Target: nucleoid-associated protein HMPREF9083_0280, from bacteria

Target sequence: MFGNKAQMQNMLKKAKKMQEEMQKMQDELRQKTVDVSVGGGAVSLSMSGDKLITSLKISKDAINPDDSEMLEDLITTAVNEASKKADEMIAQGMSKVTGGLGLPGGMF

Starting nanobody, numbered sequentially: EVQLVESGGGLVQAGGSLRLSCAASGSTVSNSGVGWYRQAPGKQRVVVASISKSGSIFYSNSVKGRFTISRDNAKNTVYLQMNSLKPEDTAVYYCWLLPEPGSQYWGQGTQVTVSS

Predicted structure:
């Protein structure tokens, strides 16, 4: 038991350091933003890594009071595209720390 | 893989007509938002006409009454009939497809040039 104690402590120290680096990277990525533009700039959106919309801009040319459906589709697409990009940013950033291991499905 | 291939562009005199076609593959036009956008030299790409996923049609004020957007679900193709063309309509015209949440697709563009 004592003969393996130093090896086990070194492994636990490395695992803890890796965990700390992963958390630090994740915190940094959550503050970074991704940008999307849908419909040639009809809807522009920025989203942080923690999935908060940090800006939303709608072109006046995209606003038609008699047809809200296309604007709804454009906004829905912008939010979903940004969410996908944010997930990819997190997964790519985290893969540099973990040596390329995949994260659970929402992080692909 | 979703691909959009535009055709039907070219040079036409003012007052003339052109019909643009956009053949889609890898996704269907029948349950998608579809549209035509254009980009004049030095300007931003702007919407010309669109059909929403539920079938509502939109035209920009500059083309209303002159252009008609349609789709043929059997041929998986979107059309833009352009009548009474003006020099101001000169632009690269892009097909646009919005088939699923989180994705949009563009064609490569087709040049339309309207001479006075």
């Amino acid at each position: 038991m004592f003969g393996n104690k130093a090896q086990m402590q070194n492994m636990l120290k490395k695992a803890k350091k890796m965990q700390e680096e992963m958390q630090k990277m994740q915190d940094e990525l959550r503050q970074k933003t991704v940008d999307v533009s849908v419909g040639g700039g009809a809807v522009s959106l920025s989203m942080s890594g923690d999935k908060l919309i940090t800006s939303l801009k709608i072109s006046k040319d995209a606003i038609n009071p008699d047809d809200s459906e296309m604007l709804e589709d454009l906004i829905t697409t912008a939010v979903n595209e940004a969410s996908k990009k944010a997930d990819e940013m997190i997964a790519q950033g985290m893969s540099k720390v973990t040596g390329g291991l995949g994260l659970p499905g929402g992080m692909f | 893989e979703v691909q959009l291939v535009e055709s039907g562009g070219g040079l036409v005199q003012a007052g003339g007509s052109l019909r643009l076609s956009c053949a889609a593959s890898g996704s269907t036009v029948s349950n998608s938002g579809v549209g035509w956008y254009r980009q004049a030299p030095g300007k931003q790409r702007v919407v010309v006409a669109s059909i929403s996923k539920s079938g509502s049609i939109f035209y920009s004020n500059s083309v209303k009454g002159r252009f008609t957007i349609s789709r043929d679900n059997a041929k998986n193709t979107v059309y833009l009939q352009m009548n009474s063309l003006k020099p101001e309509d000169t632009a690269v015209y892009y097909c646009w497809l919005l088939p699923e949440p989180g994705s949009q697709y563009w064609g490569q563009g087709t040049q339309v040039t309207v001479s006075s």

All structures and binding outcomes here are computed predictions, and none has been measured in an experiment.

## Trial 1: Q104E

Q: What does Q104E, in the binder's CDR3, do to the starting design?

A: It is predicted to improve binding, and the variant becomes the working design. Q104 lies against the target's V38 and hydrogen-bonds to the backbone of S37 and G39. Glutamate keeps the V38 and G39 contacts but gives up S37. The benefit may arise elsewhere: the binder's K53 gains a backbone hydrogen bond to the target's D73, and its S103 meets the target's E81.

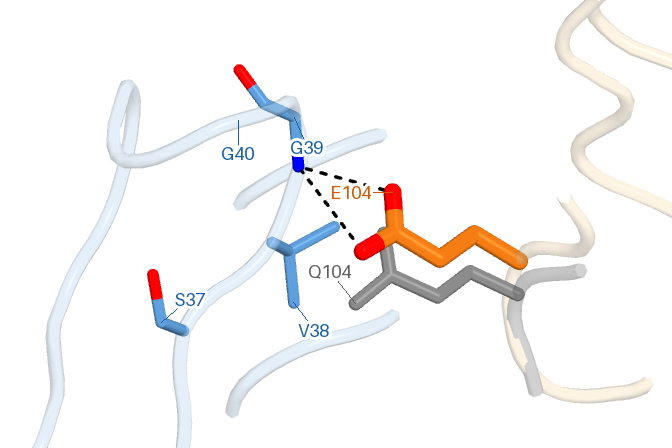
Q104E beside the target's S37, V38, G39 and G40, with the old side chain gray, the new one orange and target residues blue. In every panel, a dashed line is a polar contact in that particular model; a bond that most other predictions lack is treated as absent in the text.

## Trial 2: S56L+S103L

Q: How does the binder fare with S56L+S103L, in CDR2 and CDR3?

A: The pair is predicted to be very harmful and is dropped. S56 hydrogen-bonds to the target's E69, while S103 rests against the target's E81. Leucine has no hydroxyl to offer either acid, which may matter, but the variant cannot be placed reliably and neither change can be singled out.

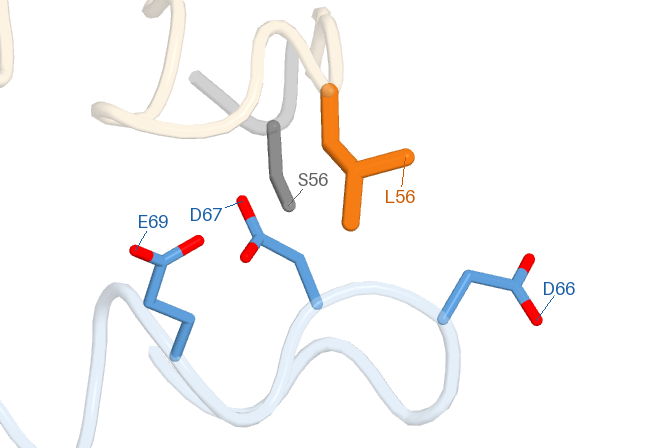
S56L near the target's D66, D67 and E69.

## Trial 3: E104K

Q: What follows from reversing a CDR3 charge with E104K?

A: The change is expected to reduce affinity sharply, so E104 stays. No trustworthy complex emerges. Glutamate, like the original glutamine, can accept a hydrogen bond from the target's backbone at G39. Lysine's side chain can only donate, a plausible reason for the loss.

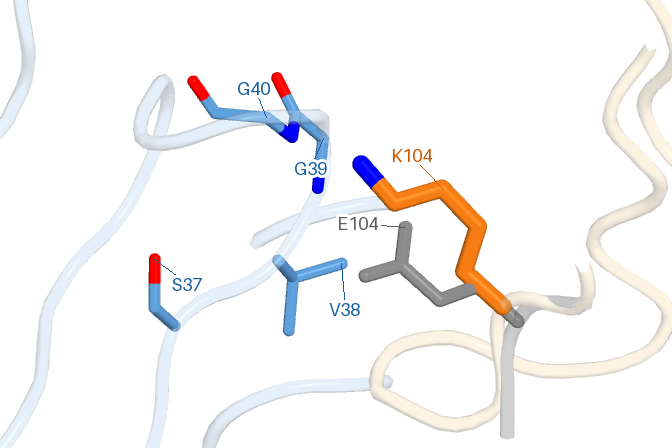
E104K laid onto the earlier design's pose, with the target's S37, V38, G39 and G40.

## Trial 4: L98Y

Q: What happens with L98Y, in CDR3?

A: It is predicted to impair binding severely and is discarded. L98 sits against D73 and T77 on a target helix, whereas the tyrosine variant has no dependable placement. The site may be shaped for leucine's compact, branched side chain rather than a long, flat ring.

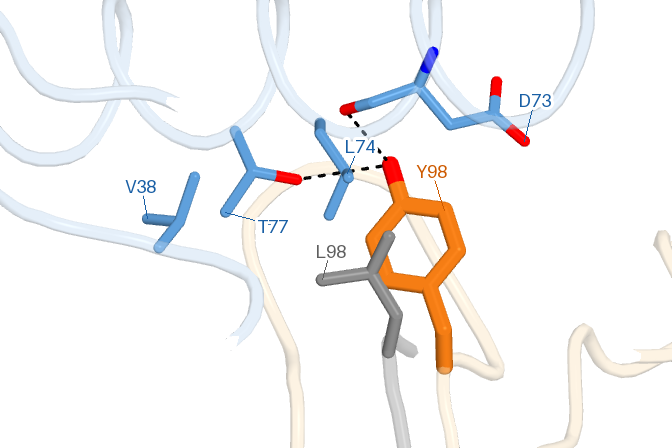
L98Y among the target's V38, D73, L74 and T77.

## Trial 5: I51L+S103P

Q: What is the effect of I51L+S103P, in CDR2 and CDR3?

A: Together they are expected to enhance affinity, and both enter the working design. Their own contacts hardly differ: residue 51 still grazes the target's M70, and residue 103 still touches its E81. Proline may stiffen CDR3, though neither change is tested alone.

Other contacts shift. The binder's K53 trades its backbone hydrogen bond and packing with the target's D73 for a salt bridge. The binder's Y37 gains a hydrogen bond to the target's G39 backbone, its S56 meets the target's D67, and its S52 stops packing against the target's E69.

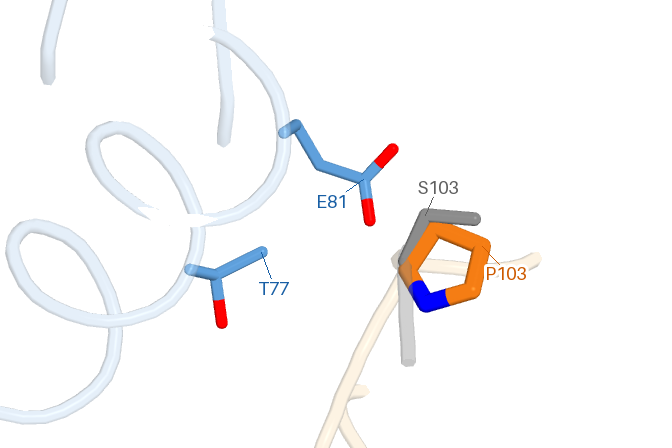
S103P beside the target's T77 and E81.

## Trial 6: L98P+G102A

Q: How do the CDR3 changes L98P+G102A turn out?

A: A large drop in affinity is expected, and neither is kept. L98 now covers the target's D73, L74 and T77, while G102 only brushes T77 and E81. The variant's position is uncertain. Proline could cost leucine's packing and alanine could constrain the loop, but their effects cannot be separated.

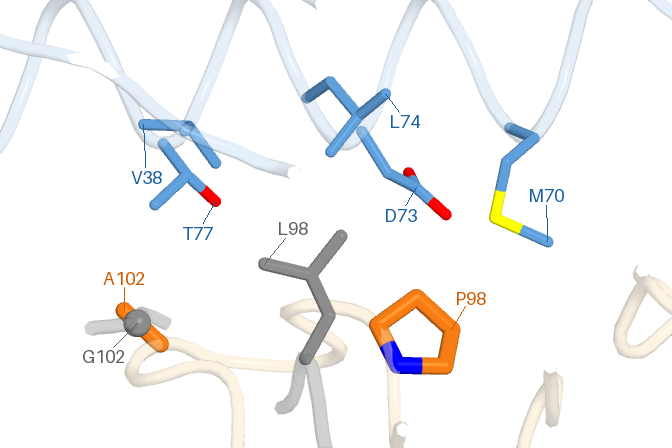
L98P+G102A with the target's V38, M70, D73, L74 and T77.

## Trial 7: G102P

Q: What does G102P do on its own?

A: This change is predicted to be very harmful, so glycine remains. Proline settles against the target's T77, which glycine only skims, so lost packing does not explain the result. CDR3 may need a backbone shape here that glycine permits and proline forbids.

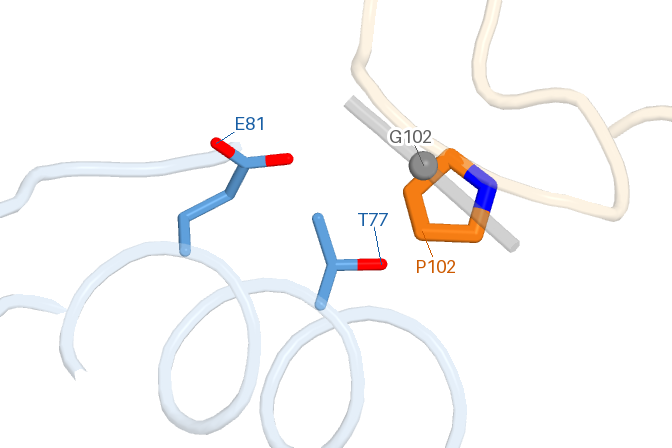
G102P next to the target's T77 and E81.

## Trial 8: L98G

Q: What comes of removing a CDR3 side chain with L98G?

A: It is predicted to impair binding greatly and is set aside. Leucine's contacts with the target's D73, L74 and T77 vanish, and glycine makes no lasting replacement. The binder's S52 and S54 also lose hydrogen bonds to the target's E69. Its S52 bonds to the target's D67 instead, while its V47 and F58 meet the target's D61. This suggests that L98 helps hold the whole binder in register.

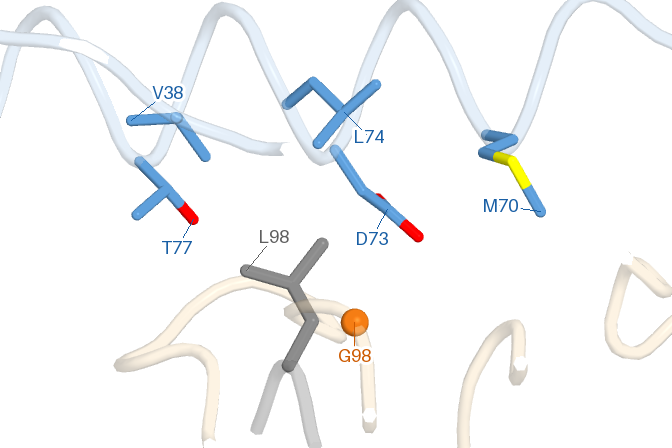
L98G with the target's V38, M70, D73, L74 and T77.

## Trial 9: G33A+E100D

Q: Where does G33A+E100D, in CDR1 and CDR3, leave the design?

A: The pair is predicted to be harmless but no real help, and is not carried forward. Alanine firms up glycine's faint contact with the target's M70. E100 sits close to the target's like-charged D73, while the shorter aspartate has no consistent target contact. Both shifts look favorable, so the contacts leave the flat result unexplained.

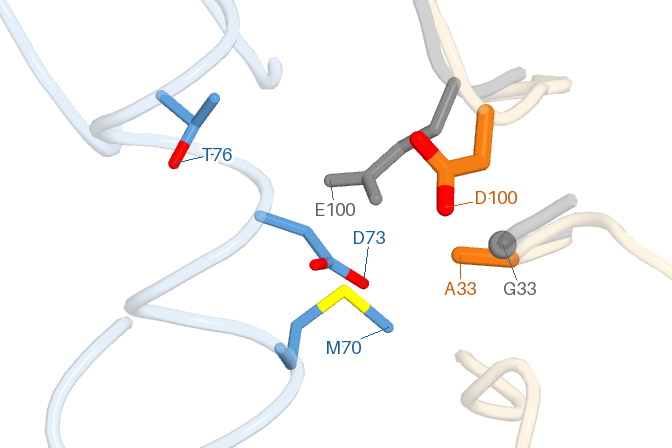
G33A+E100D with the target's M70, D73 and T76.

## Trial 10: K53W

Q: How does K53W, in CDR2, affect the design?

A: Affinity is expected to fall steeply, and the change is dropped. K53 lies against the target's E69 and forms salt bridges with E69 and D73. With tryptophan, no convincing complex forms. A bulky, largely nonpolar ring is probably a poor partner for these acids.

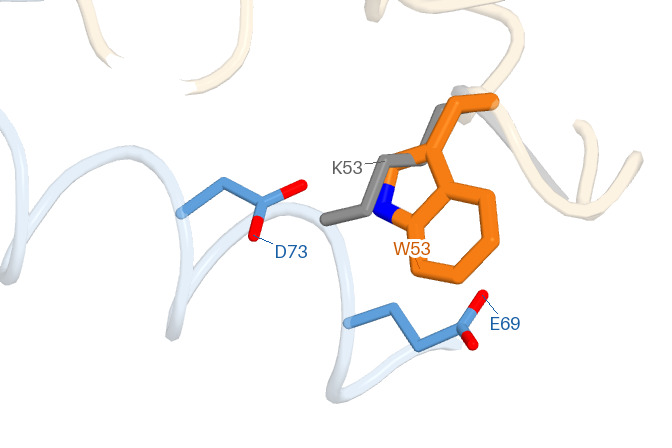
K53W beside the target's E69 and D73.

## Trial 11: S54D+P103F

Q: What results from S54D+P103F, in CDR2 and CDR3?

A: The combination is predicted to impair binding badly and is not kept. S54 hydrogen-bonds to the target's E69. Aspartate touches E69 and bonds to it through the backbone, but brings negative charge close to both D67 and E69. The binder's S52 also loses its bond to that glutamate. F103 adds the target's T77 to proline's E81 contact. Repulsion is a likely cause, though losing proline may contribute.

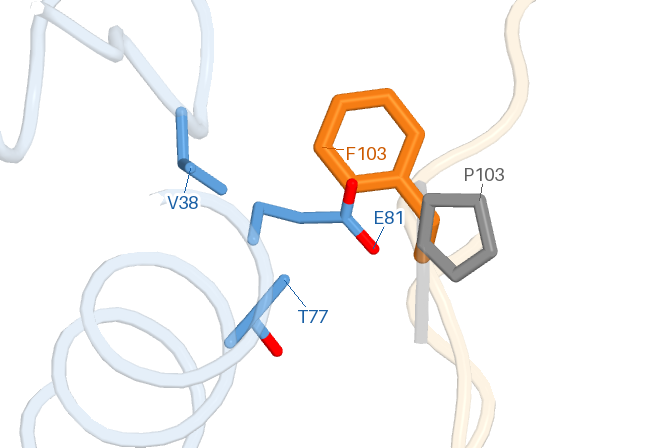
P103F near the target's V38, T77 and E81.

## Trial 12: S56T+L98H

Q: What does S56T+L98H do, across CDR2 and CDR3?

A: It is expected to reduce affinity substantially, so both changes are discarded. Threonine keeps serine's contact with the target's D67. Histidine, like leucine, touches the target's D73 and L74, but meets T77 through a hydrogen bond.

The binder's Y37 and G102 gain contacts with the target's G40 and T77, respectively, while its S52 and P103 lose theirs with the target's E69 and E81. A polar ring may substitute poorly for leucine, although the threonine cannot be cleared.

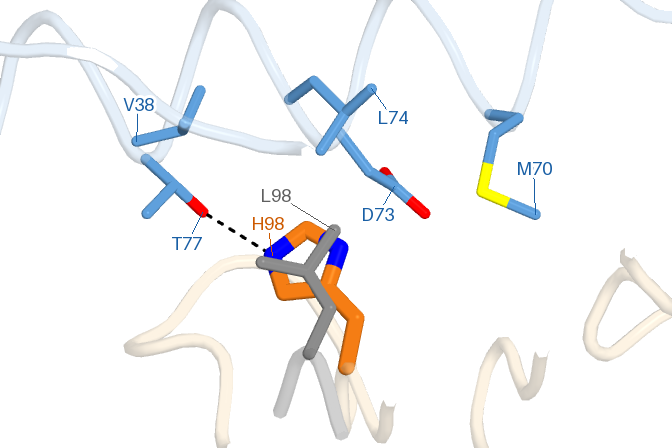
L98H among the target's V38, M70, D73, L74 and T77.

## Trial 13: W96Y+L98H

Q: And what about W96Y+L98H, both in CDR3?

A: These changes are predicted to be very harmful, and neither is adopted. W96 spans the target's G39, M70 and L74, forming a hydrophobic patch with the binder's L98. The variant cannot be positioned with confidence, perhaps because that patch becomes more polar. Since L98H also appears in the previous trial, tyrosine's own effect is unknown.

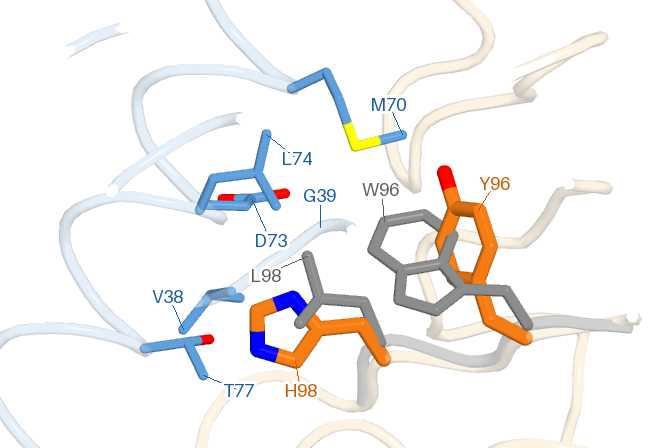
W96Y+L98H laid onto the earlier design's pose, with the target's V38, G39, M70, D73, L74 and T77.

## Trial 14: S56R+P103L

Q: How does the design respond to S56R+P103L, in CDR2 and CDR3?

A: The pair is predicted to impair binding heavily and is dropped. S56 touches the target's D67 and P103 its E81, but the variant finds no reliable arrangement. Arginine would seem to suit the acidic loop, so charge alone does not explain this. Leucine at 103, shared with trial 2, is a suspect but is never tested alone.

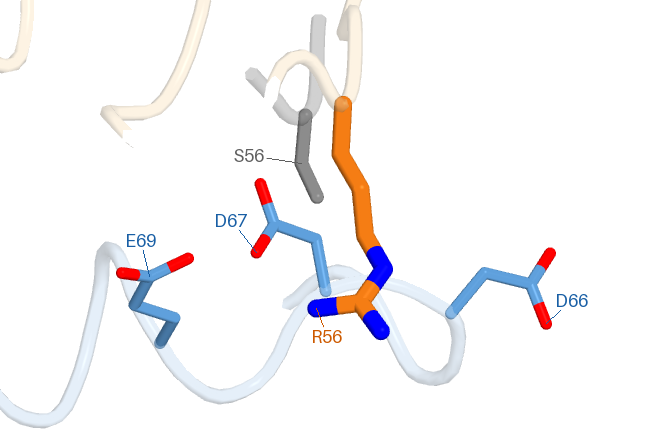
S56R near the target's D66, D67 and E69.

## Trial 15: S54R+E104Y

Q: What is the outcome of S54R+E104Y, in CDR2 and CDR3?

A: The variant is expected to have much lower affinity and is set aside. Its placement is unresolved. It replaces both the serine that hydrogen-bonds to the target's E69 and the glutamate that meets the target's V38 and G39. Either larger side chain might disrupt a close polar fit.

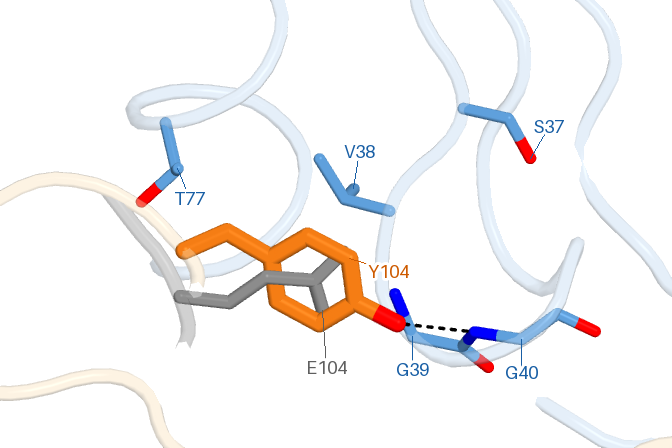
E104Y with the target's S37, V38, G39, G40 and T77.

## Trial 16: F58H+P103A

Q: What difference does F58H+P103A make, in CDR2 and CDR3?

A: It is predicted to be harmful, though less so than the preceding pair, and is not kept. Residue 58 only grazes the target's D61 either way. Proline rests against the target's E81, whereas alanine merely skims T77 and E81. Looser packing or a more flexible loop could be responsible, but histidine may share the blame.

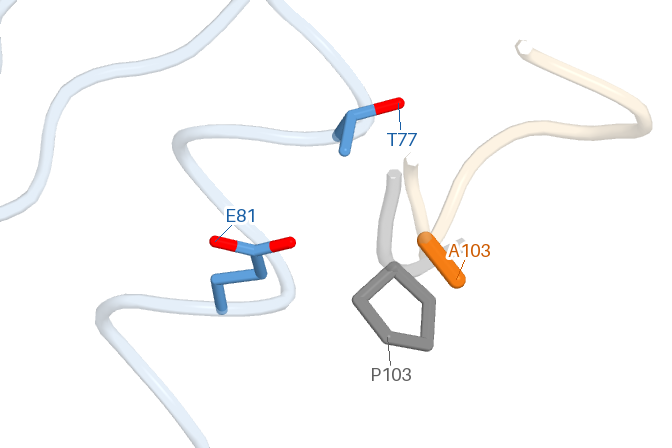
P103A beside the target's T77 and E81.

## Trial 17: K53H

Q: How does K53H compare with the working design?

A: The change is expected to leave affinity about the same, and lysine is retained. Histidine still lies against the target's E69 and replaces the salt bridges to E69 and D73 with hydrogen bonds. Reaching these acids with a donor may therefore matter more than carrying a full positive charge.

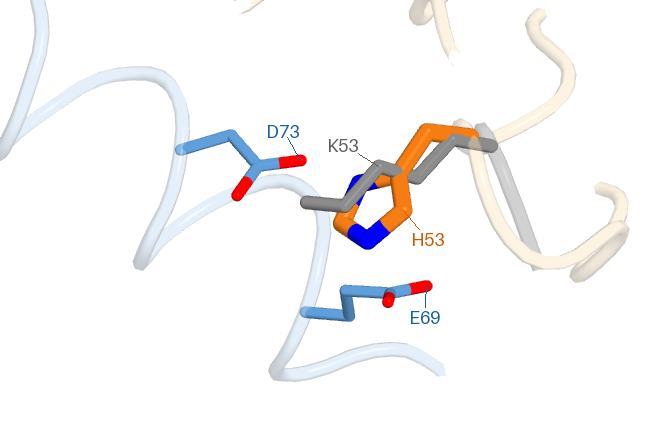
K53H beside the target's E69 and D73.

## Trial 18: K53N

Q: What does K53N do at the same position?

A: It is predicted to impair binding, so lysine stays. The salt bridges to the target's E69 and D73 disappear, leaving only a glancing contact with E69. Asparagine can donate hydrogen bonds but is probably too short to deliver them here.

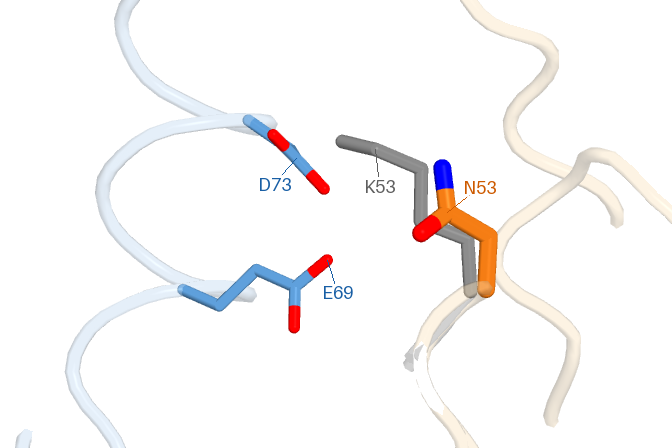
K53N beside the target's E69 and D73.

## Trial 19: K53R+S56Y

Q: What happens with the CDR2 changes K53R+S56Y?

A: The pair is predicted to be helpful, and both changes are kept. Arginine preserves lysine's salt bridges to the target's E69 and D73, adding packing against D73 and a backbone hydrogen bond to E69. Where serine touches only the target's D67, tyrosine lies along N64, D66 and D67 and hydrogen-bonds to N64. The binder's G102 also gains a backbone hydrogen bond to the target's T77. Broader coverage plausibly explains the gain, but neither change can claim it alone.

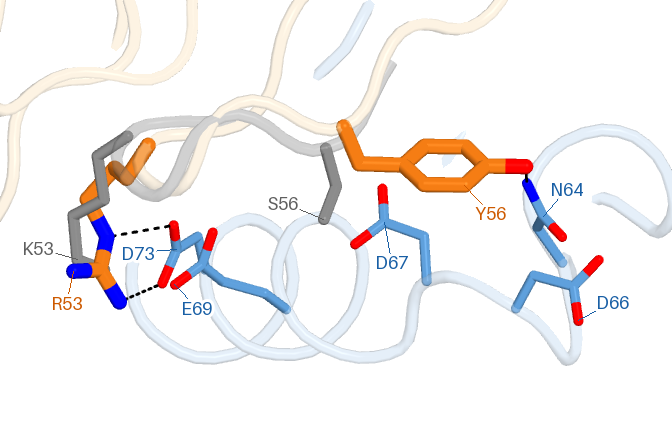
K53R+S56Y with the target's N64, D66, D67, E69 and D73.

## What this target wants

The best design overall carries I51L+K53R+S56Y+S103P+Q104E. It is predicted to bind far better than the starting nanobody, with moderate confidence in the modelled interface.

Final sequence: EVQLVESGGGLVQAGGSLRLSCAASGSTVSNSGVGWYRQAPGKQRVVVASLSRSGYIFYSNSVKGRFTISRDNAKNTVYLQMNSLKPEDTAVYYCWLLPEPGPEYWGQGTQVTVSS

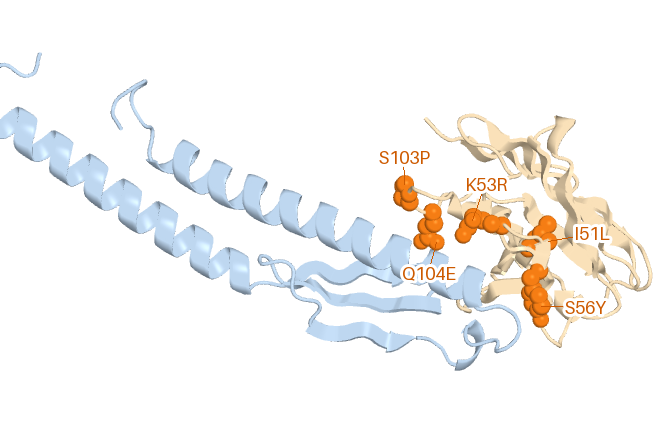
The final complex, with the target pale blue, the binder pale orange and side chains that differ from the start as orange spheres.

The predictions favor hydrogen-bond donors in CDR2 facing the target's acidic E69 and D73. That means serines at binder positions 52 and 54, and arginine, lysine or histidine at 53, rather than asparagine or tryptophan. Tyrosine at 56, tested only alongside R53, extends the interface over the target's N64, D66 and D67.

In CDR3, they favor the hydrophobic W96 and L98 over the target's M70, L74 and T77, with every tested replacement of L98 faring much worse. They also favor glycine at 102, proline at 103 and glutamate at 104, which joins the binder's framework Y37 in bonding to the target's G39 backbone.

The predictions argue against proline at 102, lysine at 104 and, less certainly, an acid at 54. Adding positive charge is not enough by itself on this acidic surface, where reach and shape appear to count as well.